The target is complement C1q-like protein 4 from oysters (Ostreidae), possibly a single domain of it.

Target sequence: MSQDFPKSGASHTLVFDTVVTNVGNGYHSTTGIFLAPETGVYVFSWSMRLFNGEYHRAELIHNYQVMGVAYLYAPTGDHTVSETIVIQVNQGDDVYLRTQVGDNNGDIESGSGGRSIFSGWKLN

Starting binder: MSLEELLKEFGMSEEAAESLLKSLAENPNSFQIFIARAPGDDDDDNEEFEKLADKIIDAILKR

All structures and binding outcomes here are computed predictions, not measurements.

## Trial 1: positions 32 and 45

Mutating the binder from Q to H at position 32 and D to E at position 45 is expected to make little difference. On the binder's strand, H32 keeps its packing and backbone pairing and adds a hydrogen bond to target E38. In helix 3, E45 leaves target G111 and only grazes target R115. The starting binder remains the template, the best design so far and the base for the next trial.

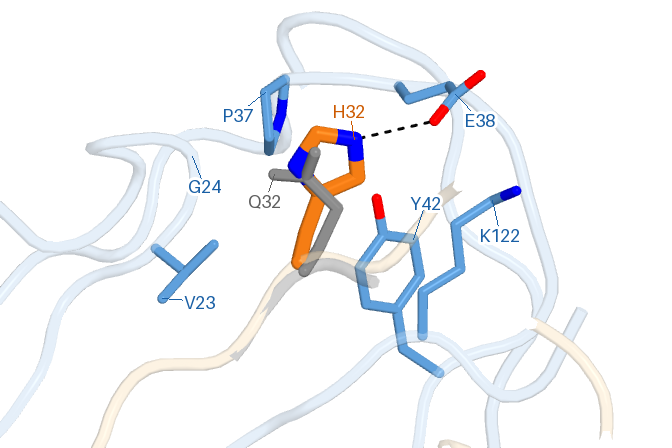
Q to H at position 32 near target P37, E38 and K122, with the old side chain gray, the new one orange and target residues blue. Throughout, dashed lines are the polar contacts of just the one model drawn; the text goes by what most predictions agree on, which may be fewer bonds.

## Trial 2: positions 10 and 19

Together, F to I at position 10 and S to A at position 19 are expected to help a great deal. In helix 1, F10 rests on target V20 and I117, which I10 only brushes. In helix 2, A19 packs against target W121, which the serine hardly reaches. Binder D45 also gains a salt bridge to target R115. A methyl group plausibly suits both the helix and the tryptophan better than a hydroxyl, but neither mutation is tested alone. Both enter the template.

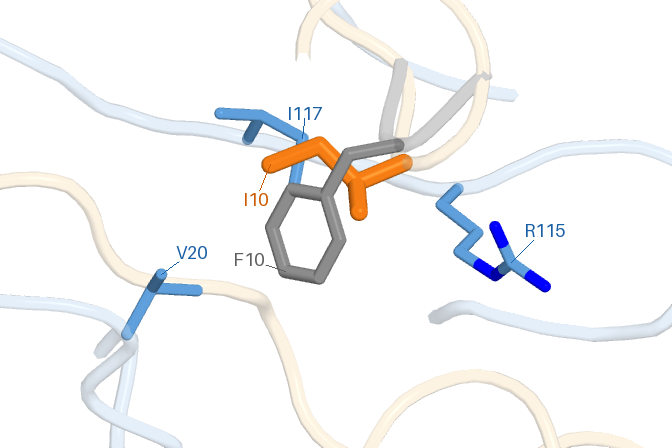
F to I at position 10, with target V20, R115 and I117.

## Trial 3: position 31

F to L at position 31 is expected to be neutral. This loop residue, just before the strand, goes from skimming target V23 to packing against it, and binder E48 gains a salt bridge to target R115. Losses of packing elsewhere, by A19 on target W121 and Q32 on target P37, may offset those gains. The template stays.

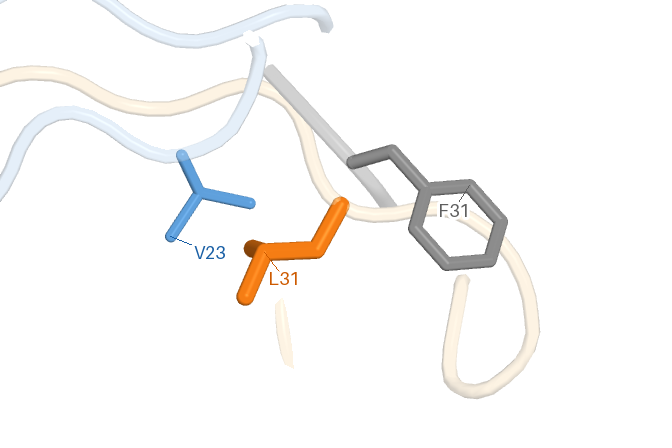
F to L at position 31, beside target V23.

## Trial 4: positions 33 and 35

I to V at position 33 with I to M at position 35 is expected to hurt. Both strand residues keep their backbone hydrogen bonds, and V33 adds contact with target T21. However, M35 loses target S119, and binder F49 comes off target I117. Flexible methionine may brace a strand less well than β-branched isoleucine, though the valine could share the blame. Neither is kept.

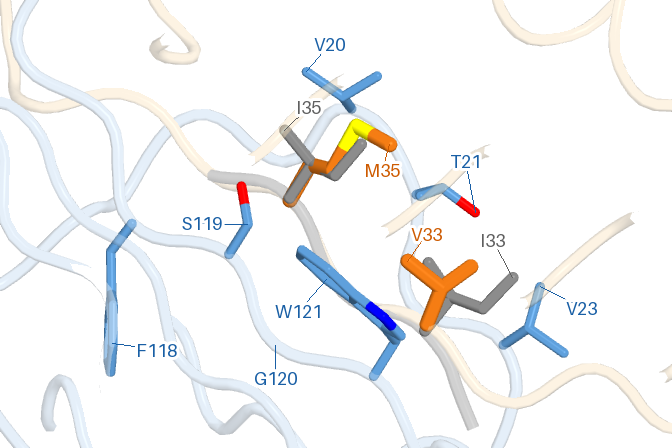
I to V at position 33 and I to M at position 35, with target V20, T21, V23, S119 and W121.

## Trial 5: positions 20 and 48

The pairing of L to F at position 20 and E to Q at position 48 is expected to hurt badly, and is dropped. The contacts do not explain it: residue 20 in helix 2 still lies against target W121, and residue 48 in helix 3 still grazes target R115. The ring may be too bulky, or the lost negative charge may matter.

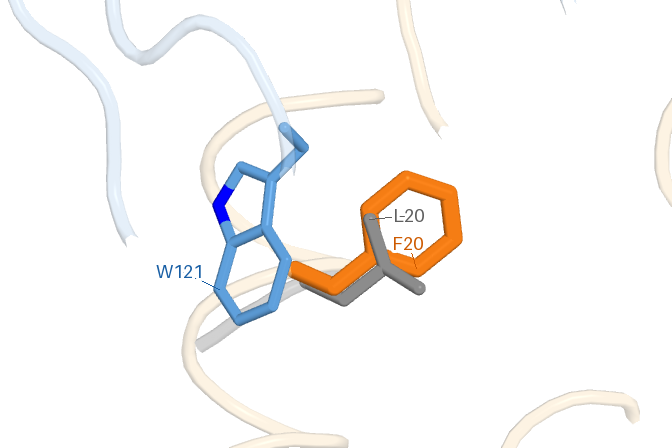
L to F at position 20, against target W121.

## Trial 6: positions 20 and 57

L to R at position 20 plus I to L at position 57 is expected to hurt severely. In the template, L20 covers target W121 and I57, in helix 3, covers target V20. The variant cannot be placed reliably on the target, so its contacts are unknown. A charge in a hydrophobic contact is a reasonable suspect, but it is not isolated. The template stands.

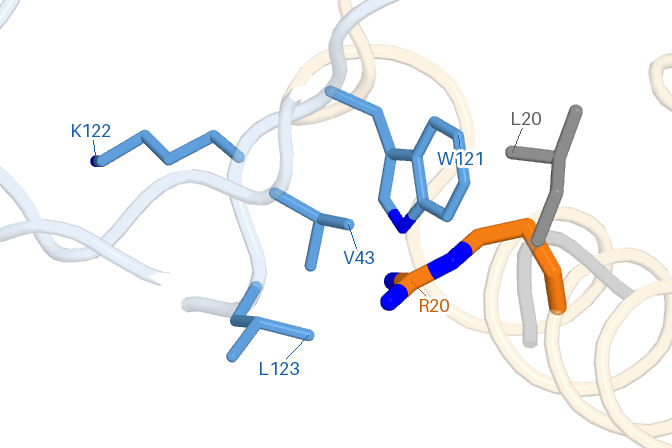
L to R at position 20, with the variant laid onto the template's pose near target V43, W121, K122 and L123.

## Trial 7: positions 31 and 40

F to L at position 31, now with G to S at position 40, is expected to help. L31 again packs against target V23. In the loop after the strand, G40 hardly meets target S110, whereas the serine hydroxyl hydrogen-bonds to its backbone. Since L31 alone is neutral on this template, the gain probably comes from S40 anchoring the loop, or from the combination. Both mutations are carried forward.

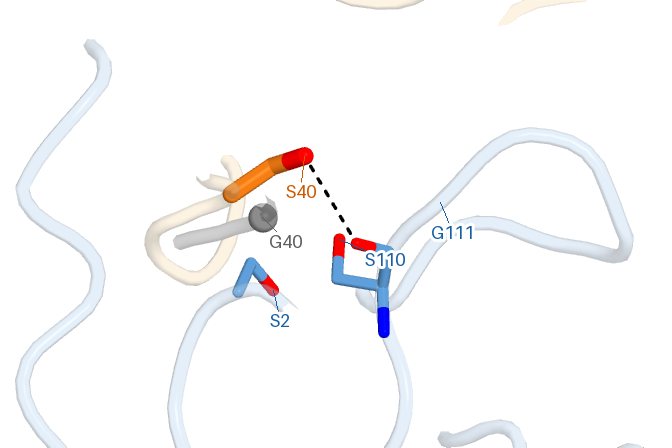
G to S at position 40, with target S2, S110 and G111.

## Trial 8: positions 34 and 38

No real change is expected from F to I at position 34 and A to S at position 38. Mid-strand, I34 keeps the target's Y27, F34 and F118 but loses its N22, F44 and S119. Just past the strand, S38 adds side-chain hydrogen bonding to target S110. The polar gain may balance the lost packing, so this does not show that isoleucine alone is harmless. The template is unchanged.

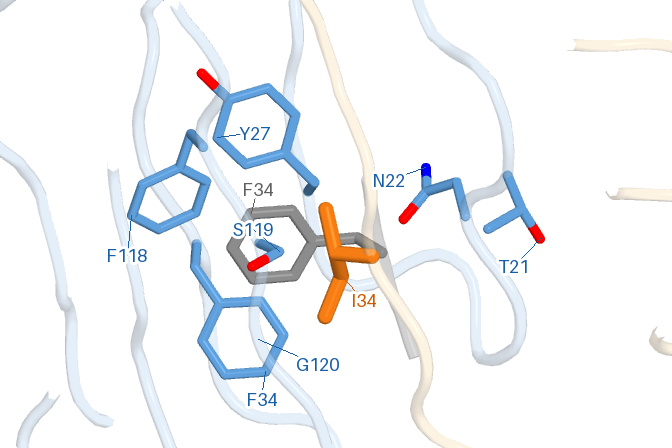
F to I at position 34, among target N22, Y27, F34 and F118.

## Trial 9: position 38

A to L at position 38 is expected neither to help nor to hurt. Leucine keeps alanine's backbone hydrogen bonds and its packing against target F16 and S116, and also reaches target I108. There seems to be room here but little reward for filling it, and the template retains alanine.

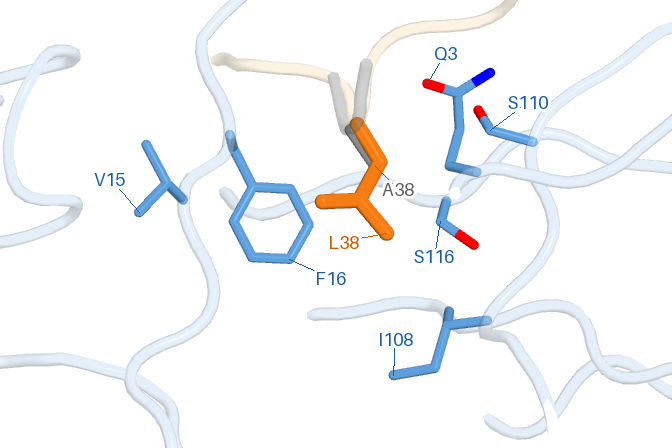
A to L at position 38, with target F16, I108, S110 and S116.

## Trial 10: position 57

On its own, I to V at position 57 is expected to help. Both side chains rest on target V20, and the only other change is that binder E48 loses its salt bridge to target R115, so the contacts offer no clear reason. Perhaps the shorter side chain lets helix 3 settle more comfortably. V57 joins the template.

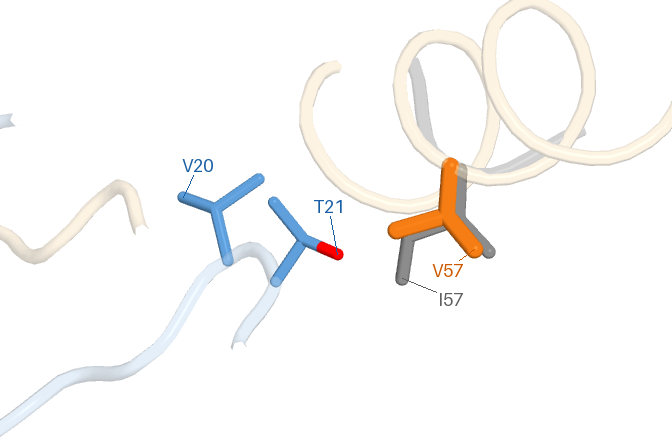
I to V at position 57, near target V20 and T21.

## Trial 11: positions 11 and 12

Changing G to L at position 11 and M to L at position 12 is expected to hurt greatly. In this loop after helix 1, L11 gains packing against target G114 and R115 but gives up glycine's backbone hydrogen bond to target S47. L12 loses methionine's hold on target W121 and merely brushes target S119. The turn may need glycine's backbone freedom, methionine's reach, or both. The template keeps both original residues.

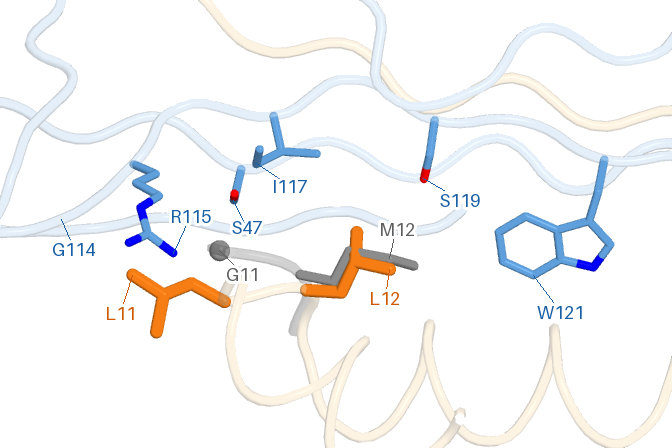
G to L at position 11 and M to L at position 12, with target S47, G114, R115, S119 and W121.

## Trial 12: positions 25 and 32

A to S at position 25 and Q to N at position 32 are expected to leave binding about the same. Residue 25, in helix 2, makes no lasting target contact either way. N32 swaps packing against target E38 for a hydrogen bond and stays paired with the backbone of target K122. As in trial 1, the added bond brings no evident gain, and neither mutation is adopted.

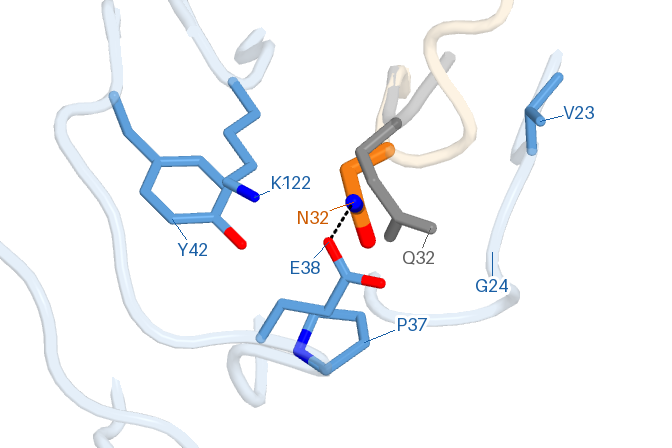
Q to N at position 32, near target P37, E38 and K122.

## Trial 13: positions 35 and 36

I to V at position 35 with A to P at position 36 is expected to hurt a lot. V35 loses its backbone pairing with target V20 and its packing against target V20 and T21. P36 keeps a backbone bond to target F118, but binder I33 slips off target V23. Proline lacks an amide hydrogen and restricts the backbone, so it may distort the strand, although the smaller valine could contribute. The pair is discarded.

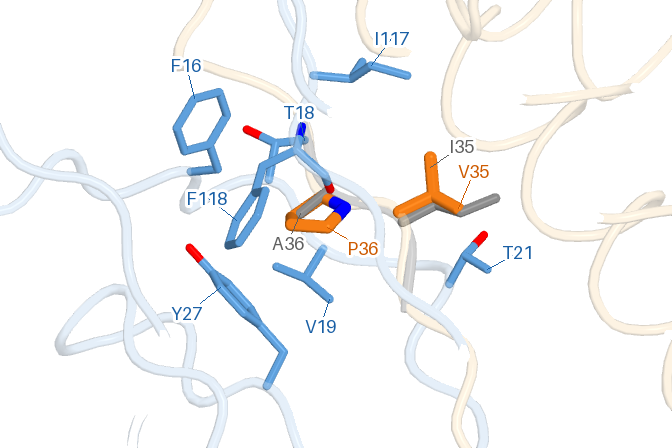
I to V at position 35 and A to P at position 36, with target F16, T21, Y27 and F118.

## Trial 14: position 34

F to Y at position 34 is expected to hurt. Tyrosine touches the same residues as phenylalanine, including the target's aromatic Y27, F34, F44 and F118, while neighbouring binder I33 loses its packing against target T21 and V23. The hydroxyl probably fits poorly in this largely nonpolar pocket and nudges the strand. Phenylalanine stays.

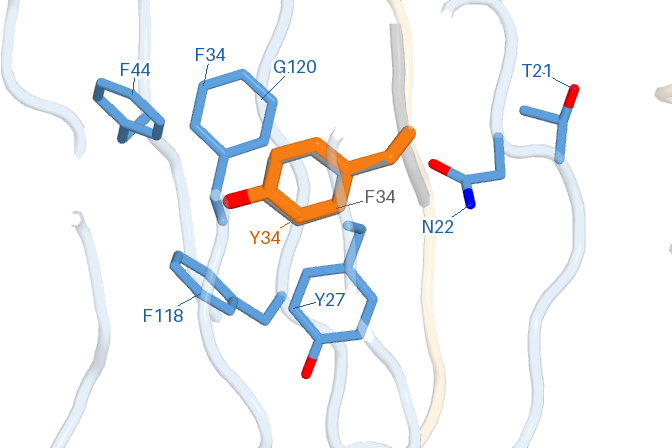
F to Y at position 34, among target Y27, F34, F44 and F118.

## Trial 15: positions 20 and 45

Combining L to Q at position 20 with D to N at position 45 is expected to hurt sharply. Q20 still meets target W121, but with a polar side chain. N45 turns the salt bridge to target R115 into a neutral hydrogen bond, loses target S112 and bonds to the backbone of target S110. Either lost hydrophobicity or lost charge could be responsible, and the template takes neither mutation.

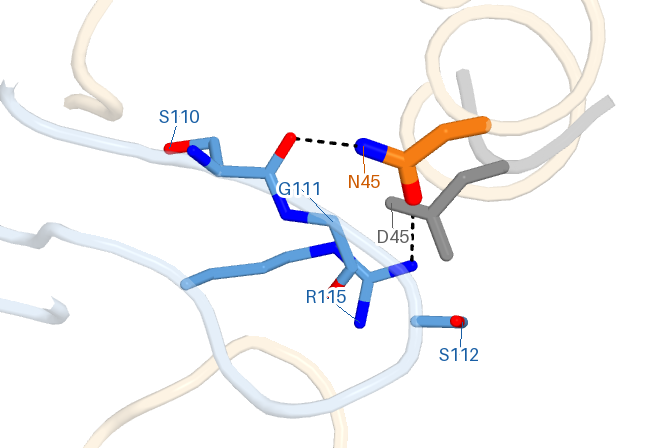
D to N at position 45, with target S110, G111, S112 and R115.

## Trial 16: position 34

The single mutation F to H at position 34 is expected to hurt. Histidine holds the backbone pairing with target G120 and most of the pocket but loses target N22, and binder N27 loses its hydrogen bond to target L123. As with tyrosine, added polarity is the likely cost, which fits nonpolar isoleucine being tolerated alongside S38. The template holds.

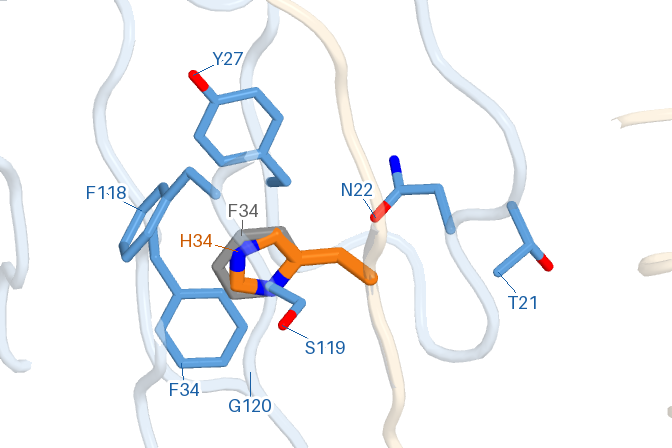
F to H at position 34, among target N22, Y27, F34 and F118.

## Trial 17: positions 10 and 53

I to V at position 10 and A to V at position 53 are expected to hurt. V10 loses an already faint contact with target V20, while residue 53 in helix 3 packs against that valine in both forms. Binder F49 leaves target I117 and picks up target T18, suggesting that extra bulk at 53 may shift the helix. The two effects cannot be separated, and both mutations are left out.

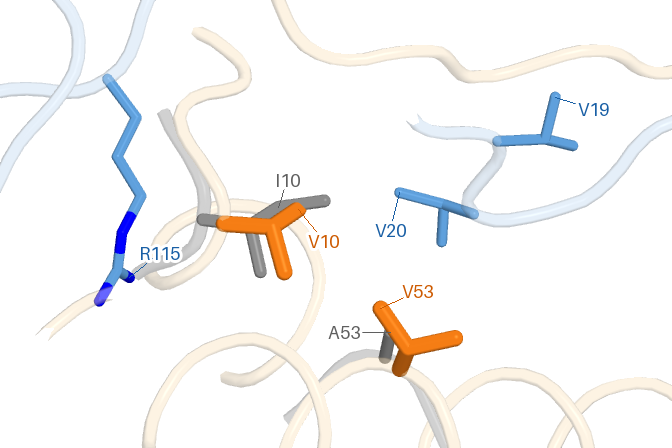
A to V at position 53 and I to V at position 10, with target V19, V20 and R115.

## Trial 18: positions 32 and 37

Taken together, Q to R at position 32 and R to L at position 37 are expected to hurt. R32 forms a salt bridge with target E38. At the strand's other end, L37 removes a positive charge near target R115 and adds packing against target T18 and V20. But R37's hydrogen bonds to target S110 disappear, as does the one from binder S40, and M12 leaves target W121. Those losses may outweigh the better charge matching, and the template is retained.

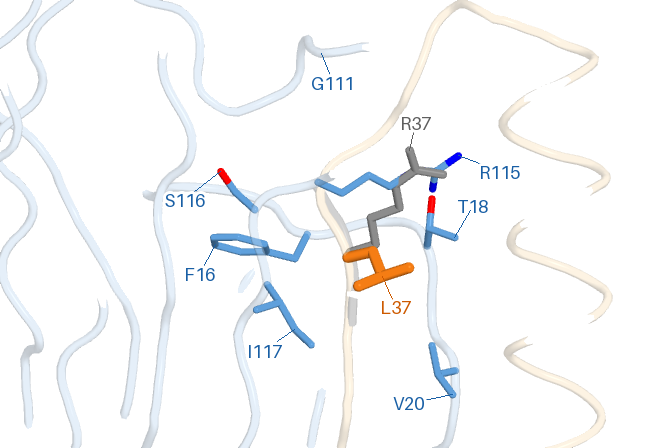
R to L at position 37, with target T18, V20, R115 and I117.

## The final design and what the predictions favor

The best design overall is the template from trial 10, predicted to bind far better than the start. It carries F to I at position 10, S to A at position 19, F to L at position 31, G to S at position 40 and I to V at position 57.

Final binder: MSLEELLKEIGMSEEAAEALLKSLAENPNSLQIFIARAPSDDDDDNEEFEKLADKIVDAILKR

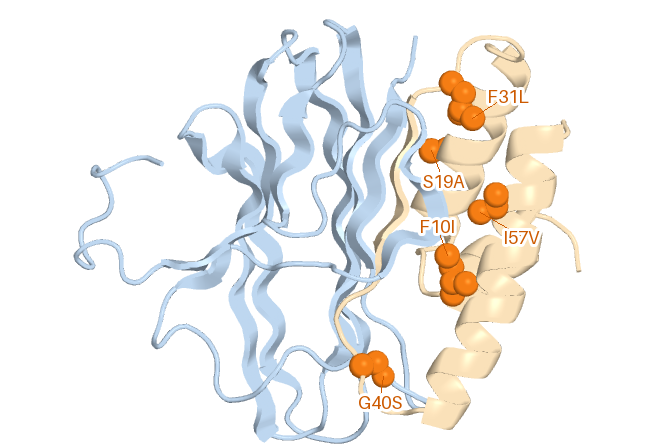
The final complex, with the target pale blue, the binder pale orange and the side chains that differ from the start as orange spheres.

The predictions favor a binder whose strand, residues 32 to 37, pairs its backbone with two target segments, D17 to V23 and F118 to K122. Along it they favor isoleucines at 33 and 35, alanine at 36, and a nonpolar side chain at 34, where phenylalanine fills the target's aromatic pocket. Position 32 appears to accept other neutral polar residues, and position 38 has room for leucine.

Around the strand, the favored design covers target W121 with hydrophobic M12 and L20, keeps glycine at 11, and meets target V20 with F49, I56 and the compact A53 and V57. The target loop from S110 to R115 takes polar partners: hydrogen bonds from binder R37 and S40, and a negative charge at 45.

The clearest thing to avoid is a polar ring at 34. On the weaker evidence of paired mutations, the predictions also disfavor replacing L20, putting proline in the strand, placing leucines at 11 and 12, enlarging residue 53, and trading the hydrogen bonds to target S110 for hydrophobic contact.